Fitting a minibinder to an ArsR-type helix-turn-helix protein

The chemical problem at this site is to cover exposed aliphatic and aromatic side chains while accommodating the charged groups among them. Burying nonpolar surface generally pays, but burying a charge without a partner is costly. The target is an HTH ArsR-type domain-containing protein from the Patescibacteria group, and the sequence used may be just one domain of it.

Target sequence: MITNYRSLERVVKGFANHNRLKILELLKKEPELSVADIAERLKIGYENTSDHIRKLAIAGLVMKRNDGPNVRHKLTFRANSILVFCKKLE

Starting minibinder, 91 residues: SPMIILLLAAFFAKEAAMERATPEQRERLDREFDDFLRISMRLAREEERGEPDEPPRLYYDPESGEYIPMSKRQRRAYQRFLRILREVRAN

Here is the predicted structure of the unmutated complex.
């Protein structure tokens, strides 16, 4: 049942960016990375990476895990489903 | 794009239904969703090229309660998907 198109629109806008999709794919392969780890792997700036991760978290696609001194990030269940959906669009 | 939002909503409805579905129903859900997706993407590409076979008409979607523009082919594929979705929900 489709009950909230505006909510779904916000999710689509959250992942409809090539760098944000790359971040999701990276976290699927290598879970629980810090912002610095992600930035290094994708060779994009730390601040740009942090901003993308914030947008993904607002969309409910990435969550934080506290692990001592470093904040790490993992995919939510919804993000895994969205990667499957995106693959079907190819 | 309103169509991408609908396709995503349909995809989530399919995934939610999988928990109640028998193996045979899961296969039908996937097949009918994939068919609807494929038809929708093909028509979107035809529209971008200015080659649509038939203009879409507004169609009442019982899942969203909204009128949605669909071609006849999209509507038929969507209705097949909704049929199996409703069958699974009735389990």
């Amino acid at each position: 049942m489709i009950t909230n198109y505006r909510s779904l629109e916000r999710v689509v806008k959250g992942f409809a960016n090539h760098n944000r999709l790359k971040i999701l794919e990276l976290l699927k392969k290598e879970p629980e990375l810090s912002v610095a780890d992600i930035a290094e792997r994708l060779k994009i700036g730390y601040e740009n990476t942090s901003d993308h991760i914030r947008k993904l978290a607002i969309a409910g696609l990435v969550m934080k895990r506290n692990d001592g001194p470093n904040v790490r990030h993992k995919l939510t269940f919804r993000a895994n489903s969205i990667l499957v959906f995106c693959k079907k669009l190819e | 794009s309103p169509m991408i939002i609908l396709l995503l909503a349909a995809f989530f409805a399919k995934e939610a239904a999988m928990e109640r579905a028998t193996p045979e129903q899961r296969e039908r859900l996937d097949r009918e969703f994939d068919d609807f997706l494929r038809i929708s993407m093909r028509l979107a590409r035809e529209e971008e090229r200015g080659e649509p076979d038939e203009p879409p008409r507004l169609y009442y979607d019982p899942e969203s309660g909204e009128y949605i523009p669909m071609s006849k082919r999209q509507r038929r594929a969507y209705q097949r998907f909704l049929r199996i979705l409703r069958e699974v929900r009735a389990n």

All structures and outcomes described here come from computation, and none is a laboratory measurement.

In the starting model, binder helix 1 lies against target residues including Y5, L8, I82 and F85. Helix 2 reaches target F85, K88 and L89, and a binder loop meets target I2 and Y5. Each mutant is made from the best design so far, called the reference, and compared with it. Mutated positions always belong to the binder.

1. The first mutation is S to T at position 64, a loop serine that touches target I2 and Y5 and hydrogen-bonds to the tyrosine. The modelled interaction is essentially unchanged, so the starting design remains the reference. Threonine keeps the packing but loses the hydrogen bond, which suggests that this bond contributes little.

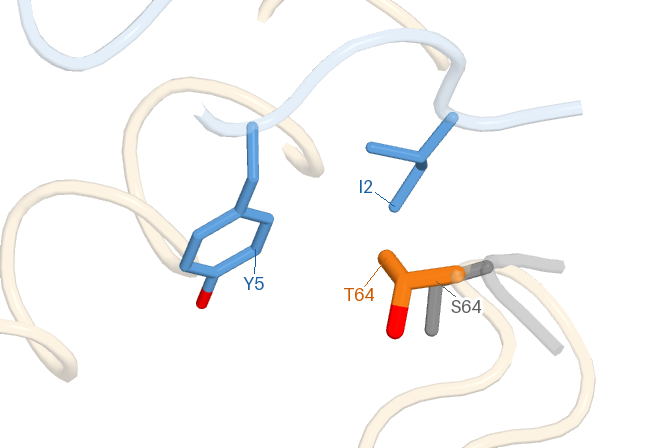
S to T at position 64 beside target I2 and Y5, with the old side chain in gray, the new one in orange and target residues in blue. These views use one predicted model apiece and draw its polar contacts as dashes; the text goes by what most predictions agree on, which may be fewer bonds.

2. I to Y at position 5 replaces a helix 1 residue that rests against target Y5, L8 and E9. This is predicted to impair binding. The tyrosine keeps those neighbors and adds target V12, while binder I4 reaches target F85 and binder E66 reaches target Y5. More contact need not mean a better fit, and the ring may be too bulky here.

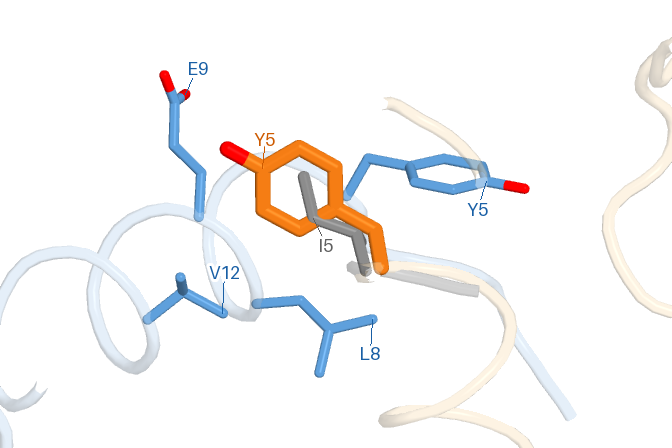
I to Y at position 5, with target Y5, L8, E9 and V12.

3. I to Y at position 5 now comes with A to M at position 9, where the helix 1 alanine touches target I2. The pair is disfavored by the calculation. Methionine still meets I2, but the tyrosine contacts only target L8 and V12. Binder I4 gains target F85 and L89, and binder L8 gains target L8, so the helix may be settling differently around the larger side chains.

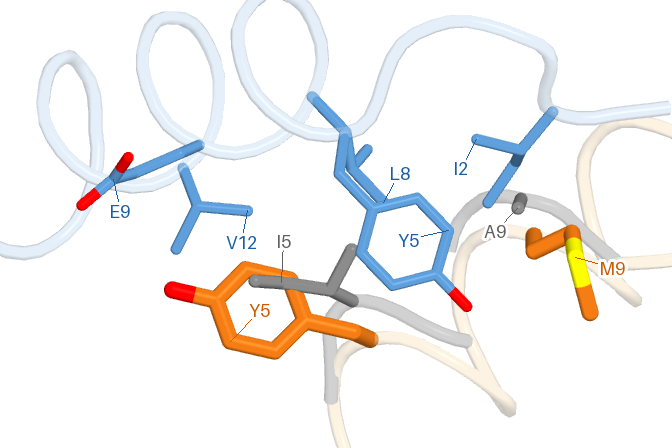
I to Y at position 5 and A to M at position 9, with target I2, Y5, L8, E9 and V12.

4. M to R at position 41 changes a helix 2 residue that leans on target L89. The modelled interaction gets stronger, and this mutant becomes the reference. Arginine preserves that contact and hydrogen-bonds to the backbone of target L89 and E90, while binder E63 adds packing against target I2. Arginine probably suits this spot because its aliphatic stem can cover leucine while its positive tip donates hydrogen bonds at the end of the target chain.

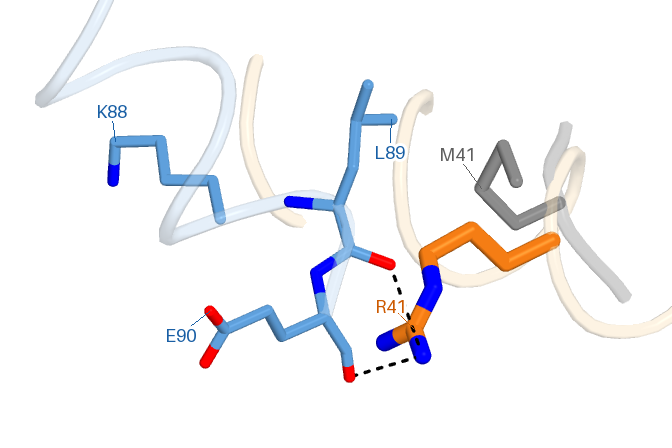
M to R at position 41, with target K88, L89 and E90.

5. This mutant combines L to A at position 6 with L to E at position 37. Binder L6, in helix 1, only grazes target Y5, and L37, in helix 2, lies against target K88. It is expected to be a much weaker binder, and no reliable bound arrangement emerges. Glutamate beside lysine looks attractive, but it may sacrifice nonpolar packing and repel binder D34, which already pairs with K88. The alanine could also contribute.

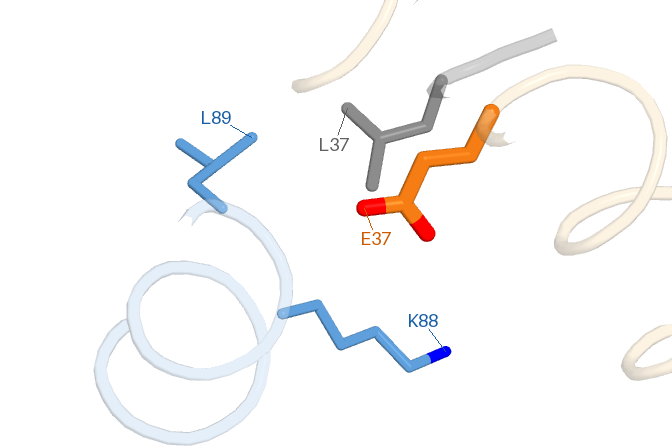
L to E at position 37, with target K88 and L89.

6. E to Q at position 63 is paired with R to M at position 89. In the binder loop, E63 touches target I2 and shares a backbone hydrogen bond with it, while R89 in helix 3 just brushes target M1. Predicted binding stays about level, and the reference is kept. Neither new residue holds a steady contact, and binder A9 and F33 lose target I2 and F85, respectively. The contacts with I2 appear dispensable.

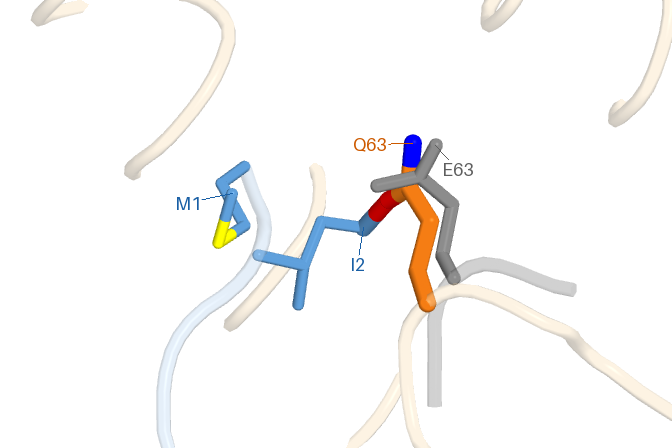
E to Q at position 63, with target M1 and I2.

7. Next come D to F at position 34 and R to G at position 41, both in helix 2. D34 forms a salt bridge with target K88, and R41 bonds to the backbone of target L89 and E90. The combination is predicted to diminish binding sharply, leaving the binder's placement uncertain. Removing both polar anchors is a plausible cause, and glycine may also loosen the helix, but these effects cannot be separated.

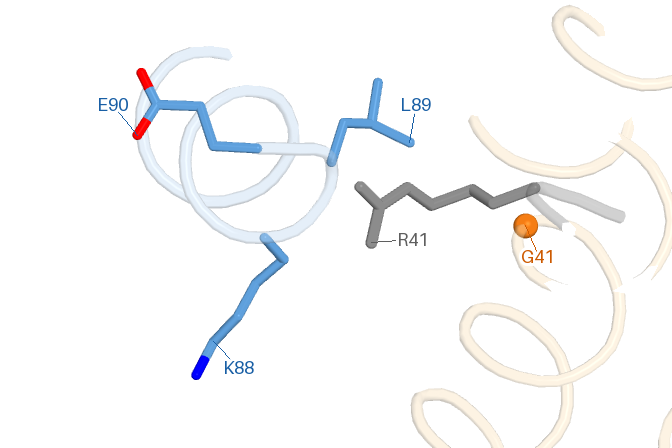
R to G at position 41, with target K88, L89 and E90.

8. I to N at position 5 accompanies L to D at position 37. In the reference, the isoleucine touches target Y5 and E9, and the leucine touches target K88. The calculation strongly disfavors this mutant and gives no trustworthy complex. Both replacements are short, polar and relatively poor helix formers, so packing and helix stability may suffer together.

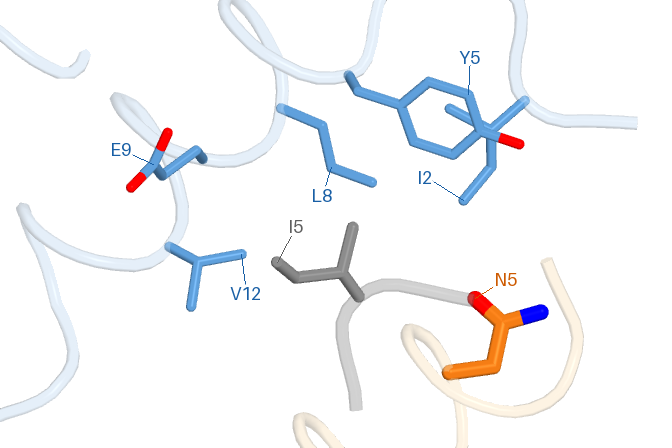
I to N at position 5, with target I2, Y5, L8, E9 and V12.

9. E to W at position 63 replaces the loop glutamate that packs against target I2 and bonds to its backbone. The modelled interaction gets weaker. Tryptophan contacts target M1 and I2, but the hydrogen bond is gone. Since the glutamine mutant loses that bond without an evident penalty, the likelier difficulty is accommodating a large ring beside the target's N-terminus.

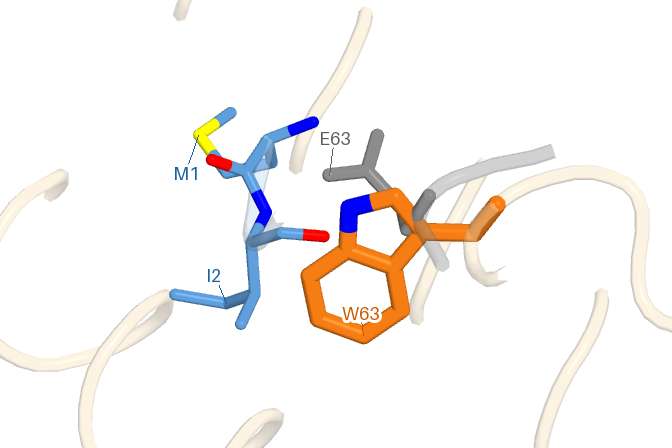
E to W at position 63, with target M1 and I2.

10. Here L to M at position 6, which skims target Y5, joins E to I at position 63, the partner of target I2. The calculation shows no clear preference, and the reference stands. Neither new side chain engages the target consistently. Binder L8 gains target L8 and binder E66 gains target Y5, perhaps offsetting losses that include the contact of binder A9 with I2.

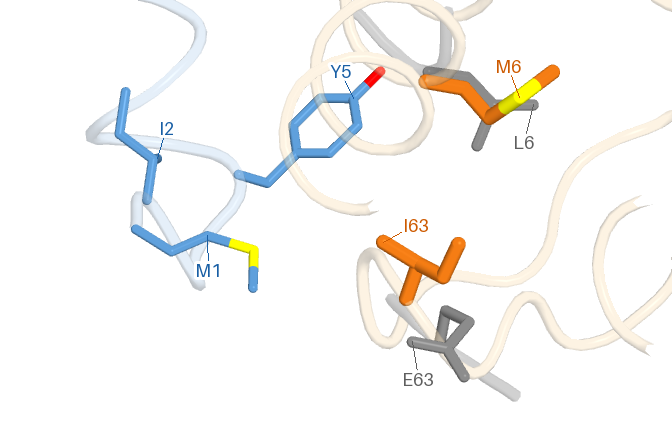
E to I at position 63 and L to M at position 6, with target M1, I2 and Y5.

11. L to I at position 8 alters a helix 1 residue seated against target I82 and F85. This is predicted to impair binding severely, and the model cannot place the binder with confidence. With only one mutation, the responsible position is clear. Isoleucine has the same composition as leucine but branches closer to the backbone, so the site probably demands a particular shape as well as hydrophobicity.

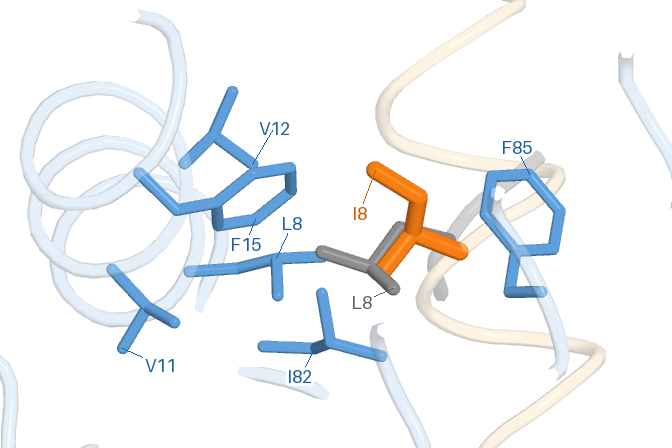
L to I at position 8, with target L8, V11, V12, F15, I82 and F85.

12. L to I at position 7, a helix 1 contact with target F85, is combined with E to T at position 63, beside target I2. The result is expected to be a weaker binder. Isoleucine still meets F85, but binder F33 no longer does, and threonine touches target M1 instead of I2. Disturbed packing around F85 is one possible explanation, and the altered loop is another.

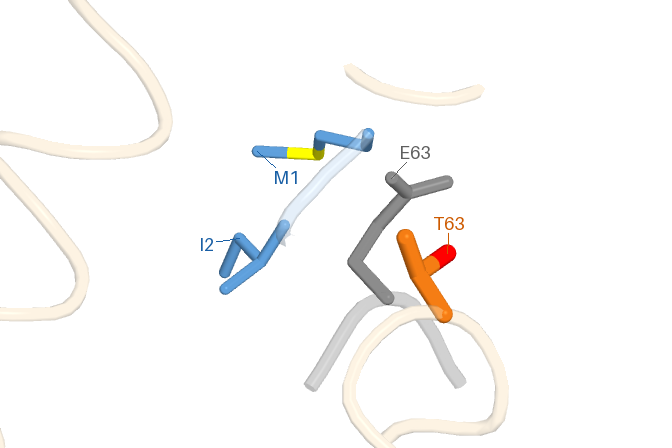
E to T at position 63, with target M1 and I2.

13. This mutant carries I to L at position 5 and I to V at position 68. Binder I5 contacts target Y5 and E9, while I68, in strand 2, has only a glancing contact with target Y5. The mutations are predicted to diminish binding. Leucine adds target L8 and V12, valine has no steady partner, binder L8 trades target I82 for target L8, and binder E63 stops packing against target I2. A small shift of helix 1 could be responsible, though neither mutation is tested alone.

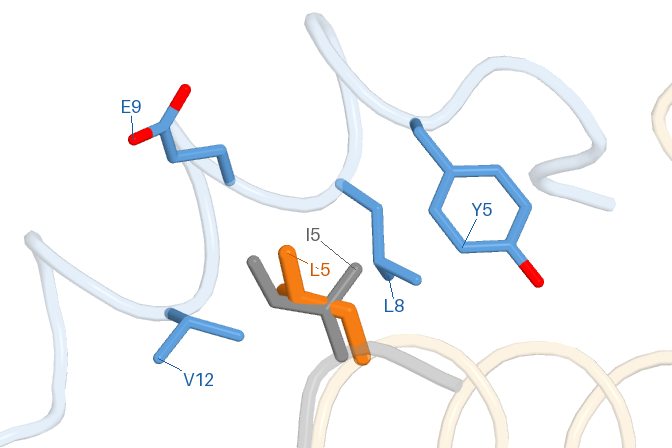
I to L at position 5, with target Y5, L8, E9 and V12.

14. A to I at position 9 comes with R to N at position 41. The alanine touches target I2, and the arginine holds the backbone of target L89 and E90. The modelled interaction gets far weaker, with no dependable bound structure to inspect. Asparagine is probably too short to replace arginine's hydrogen bonds, and isoleucine may also crowd helix 1.

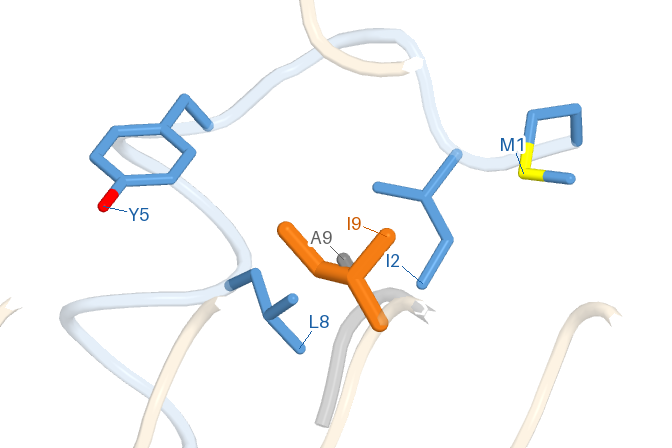
A to I at position 9, with target M1, I2, Y5 and L8.

15. I to V at position 5, next to target Y5 and E9, is paired with K to E at position 72, a helix 3 residue with no lasting target contact. The pair is predicted to boost binding, and both mutations join R41 in the new reference. Valine touches target Y5, L8, E9 and V12, while E72 stays off the interface. Binder L8 loses target I82, binder A9 loses target I2, and binder E63 loses its backbone bond to I2. Tyrosine and leucine can reach the same residues as valine, so any advantage here may come from compactness. An indirect effect of the charge reversal is also possible.

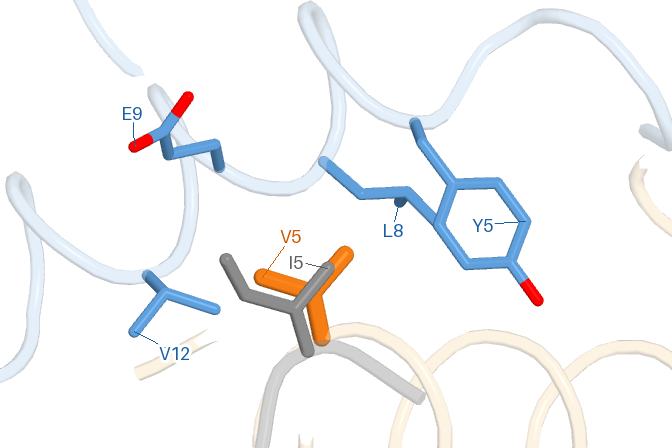
I to V at position 5, with target Y5, L8, E9 and V12.

16. F to R at position 11 is made alongside R to K at position 41. F11, in helix 1, lies across target S81, V84, F85 and K88, and R41 packs against target L89 and bonds to its backbone. This mutant is heavily disfavored by the calculation, which finds no convincing way to seat it. Putting a charge into a broad aromatic contact is likely costly, and lysine may not reproduce arginine's hydrogen-bond geometry. Either change could dominate.

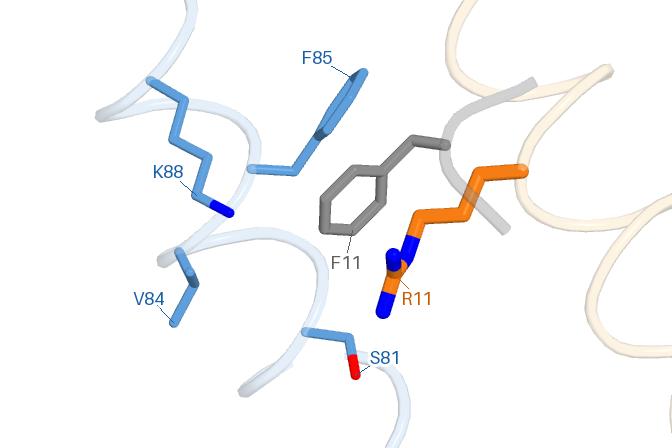
F to R at position 11, with target S81, V84, F85 and K88.

17. A to Q at position 9 replaces an alanine that now touches target Y5. Predicted binding is about the same, so alanine stays. Glutamine reaches target L8, and target Y5 exchanges partners: it loses binder L6 and a hydrogen bond from binder D61, but gains binder E66 and a bond to the backbone of binder P2. These changes may roughly cancel.

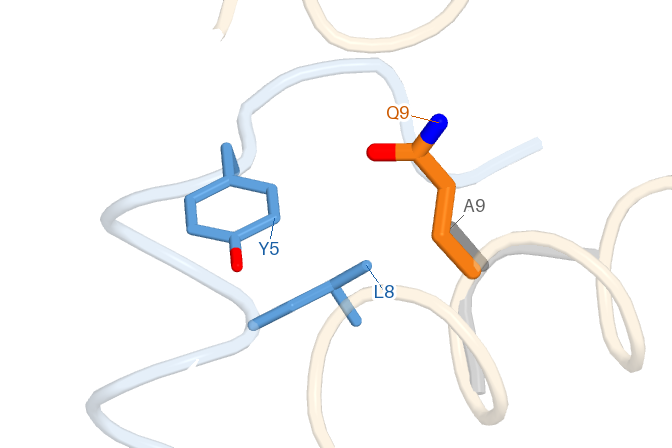
A to Q at position 9, with target Y5 and L8.

18. A to L at position 13 is combined with I to L at position 68. The helix 1 alanine has no regular target partner, and the strand 2 isoleucine now rests on target Y5. The combination is predicted to improve binding and becomes the reference. L13 only brushes target T3, L68 stays on Y5, and binder I4 gains target F85 and L89. The mutated residues' own contacts explain little, so the benefit may lie in how helix 1 is seated, and either mutation could supply it.

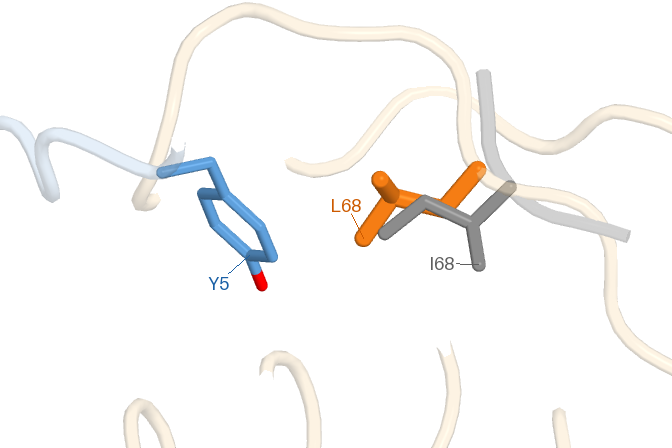
I to L at position 68, with target Y5.

The best design overall is mutant 18, which carries V5, L13, R41, L68 and E72. It is expected to be a much stronger binder than the starting design, and its interface is modelled with confidence.

Final sequence: SPMIVLLLAAFFLKEAAMERATPEQRERLDREFDDFLRISRRLAREEERGEPDEPPRLYYDPESGEYLPMSERQRRAYQRFLRILREVRAN

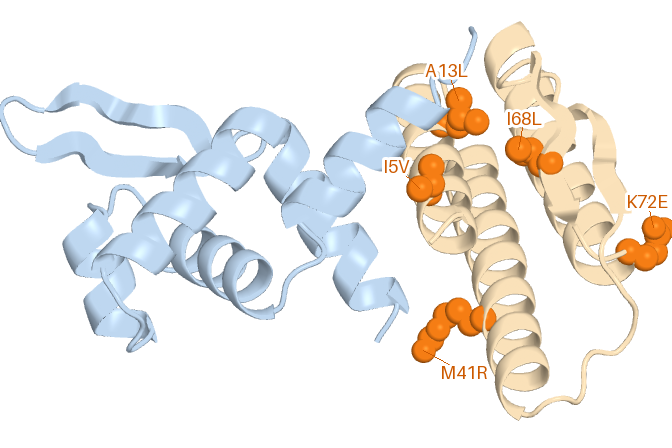
The final complex, with the target in pale blue, the binder in pale orange and side chains that differ from the start as orange spheres.

For this target, the predictions favor a closely fitted nonpolar face on helix 1. Binder I4, L7, L8 and F11, joined by F33 from helix 2, gather around target F85, while binder F12 covers target L8 and I82. Leucine at position 8 is the clearest shape preference. Position 5 does best with a compact, beta-branched residue, although valine's gain is shared with E72. Keeping phenylalanine at 11 and leucine at 7 is supported only by paired mutations, as is adding leucines at 13 and 68.

Near the end of the target chain, the predictions favor arginine at binder position 41 to bond with the backbone of target L89 and E90. They also support retaining binder D34 and L37, which meet target K88 with a salt bridge and nonpolar packing. The loop is more permissive, accepting threonine at 64 and, in paired mutants, glutamine or isoleucine at 63.

The calculations argue against large rings at binder positions 5 and 63, isoleucine at 8, and combinations that put an acid at 37 or remove the arginine at 41. Several disfavored mutants gain contacts, so side-chain shape and well-placed polar partners look like better guides to predicted binding than extra contact alone.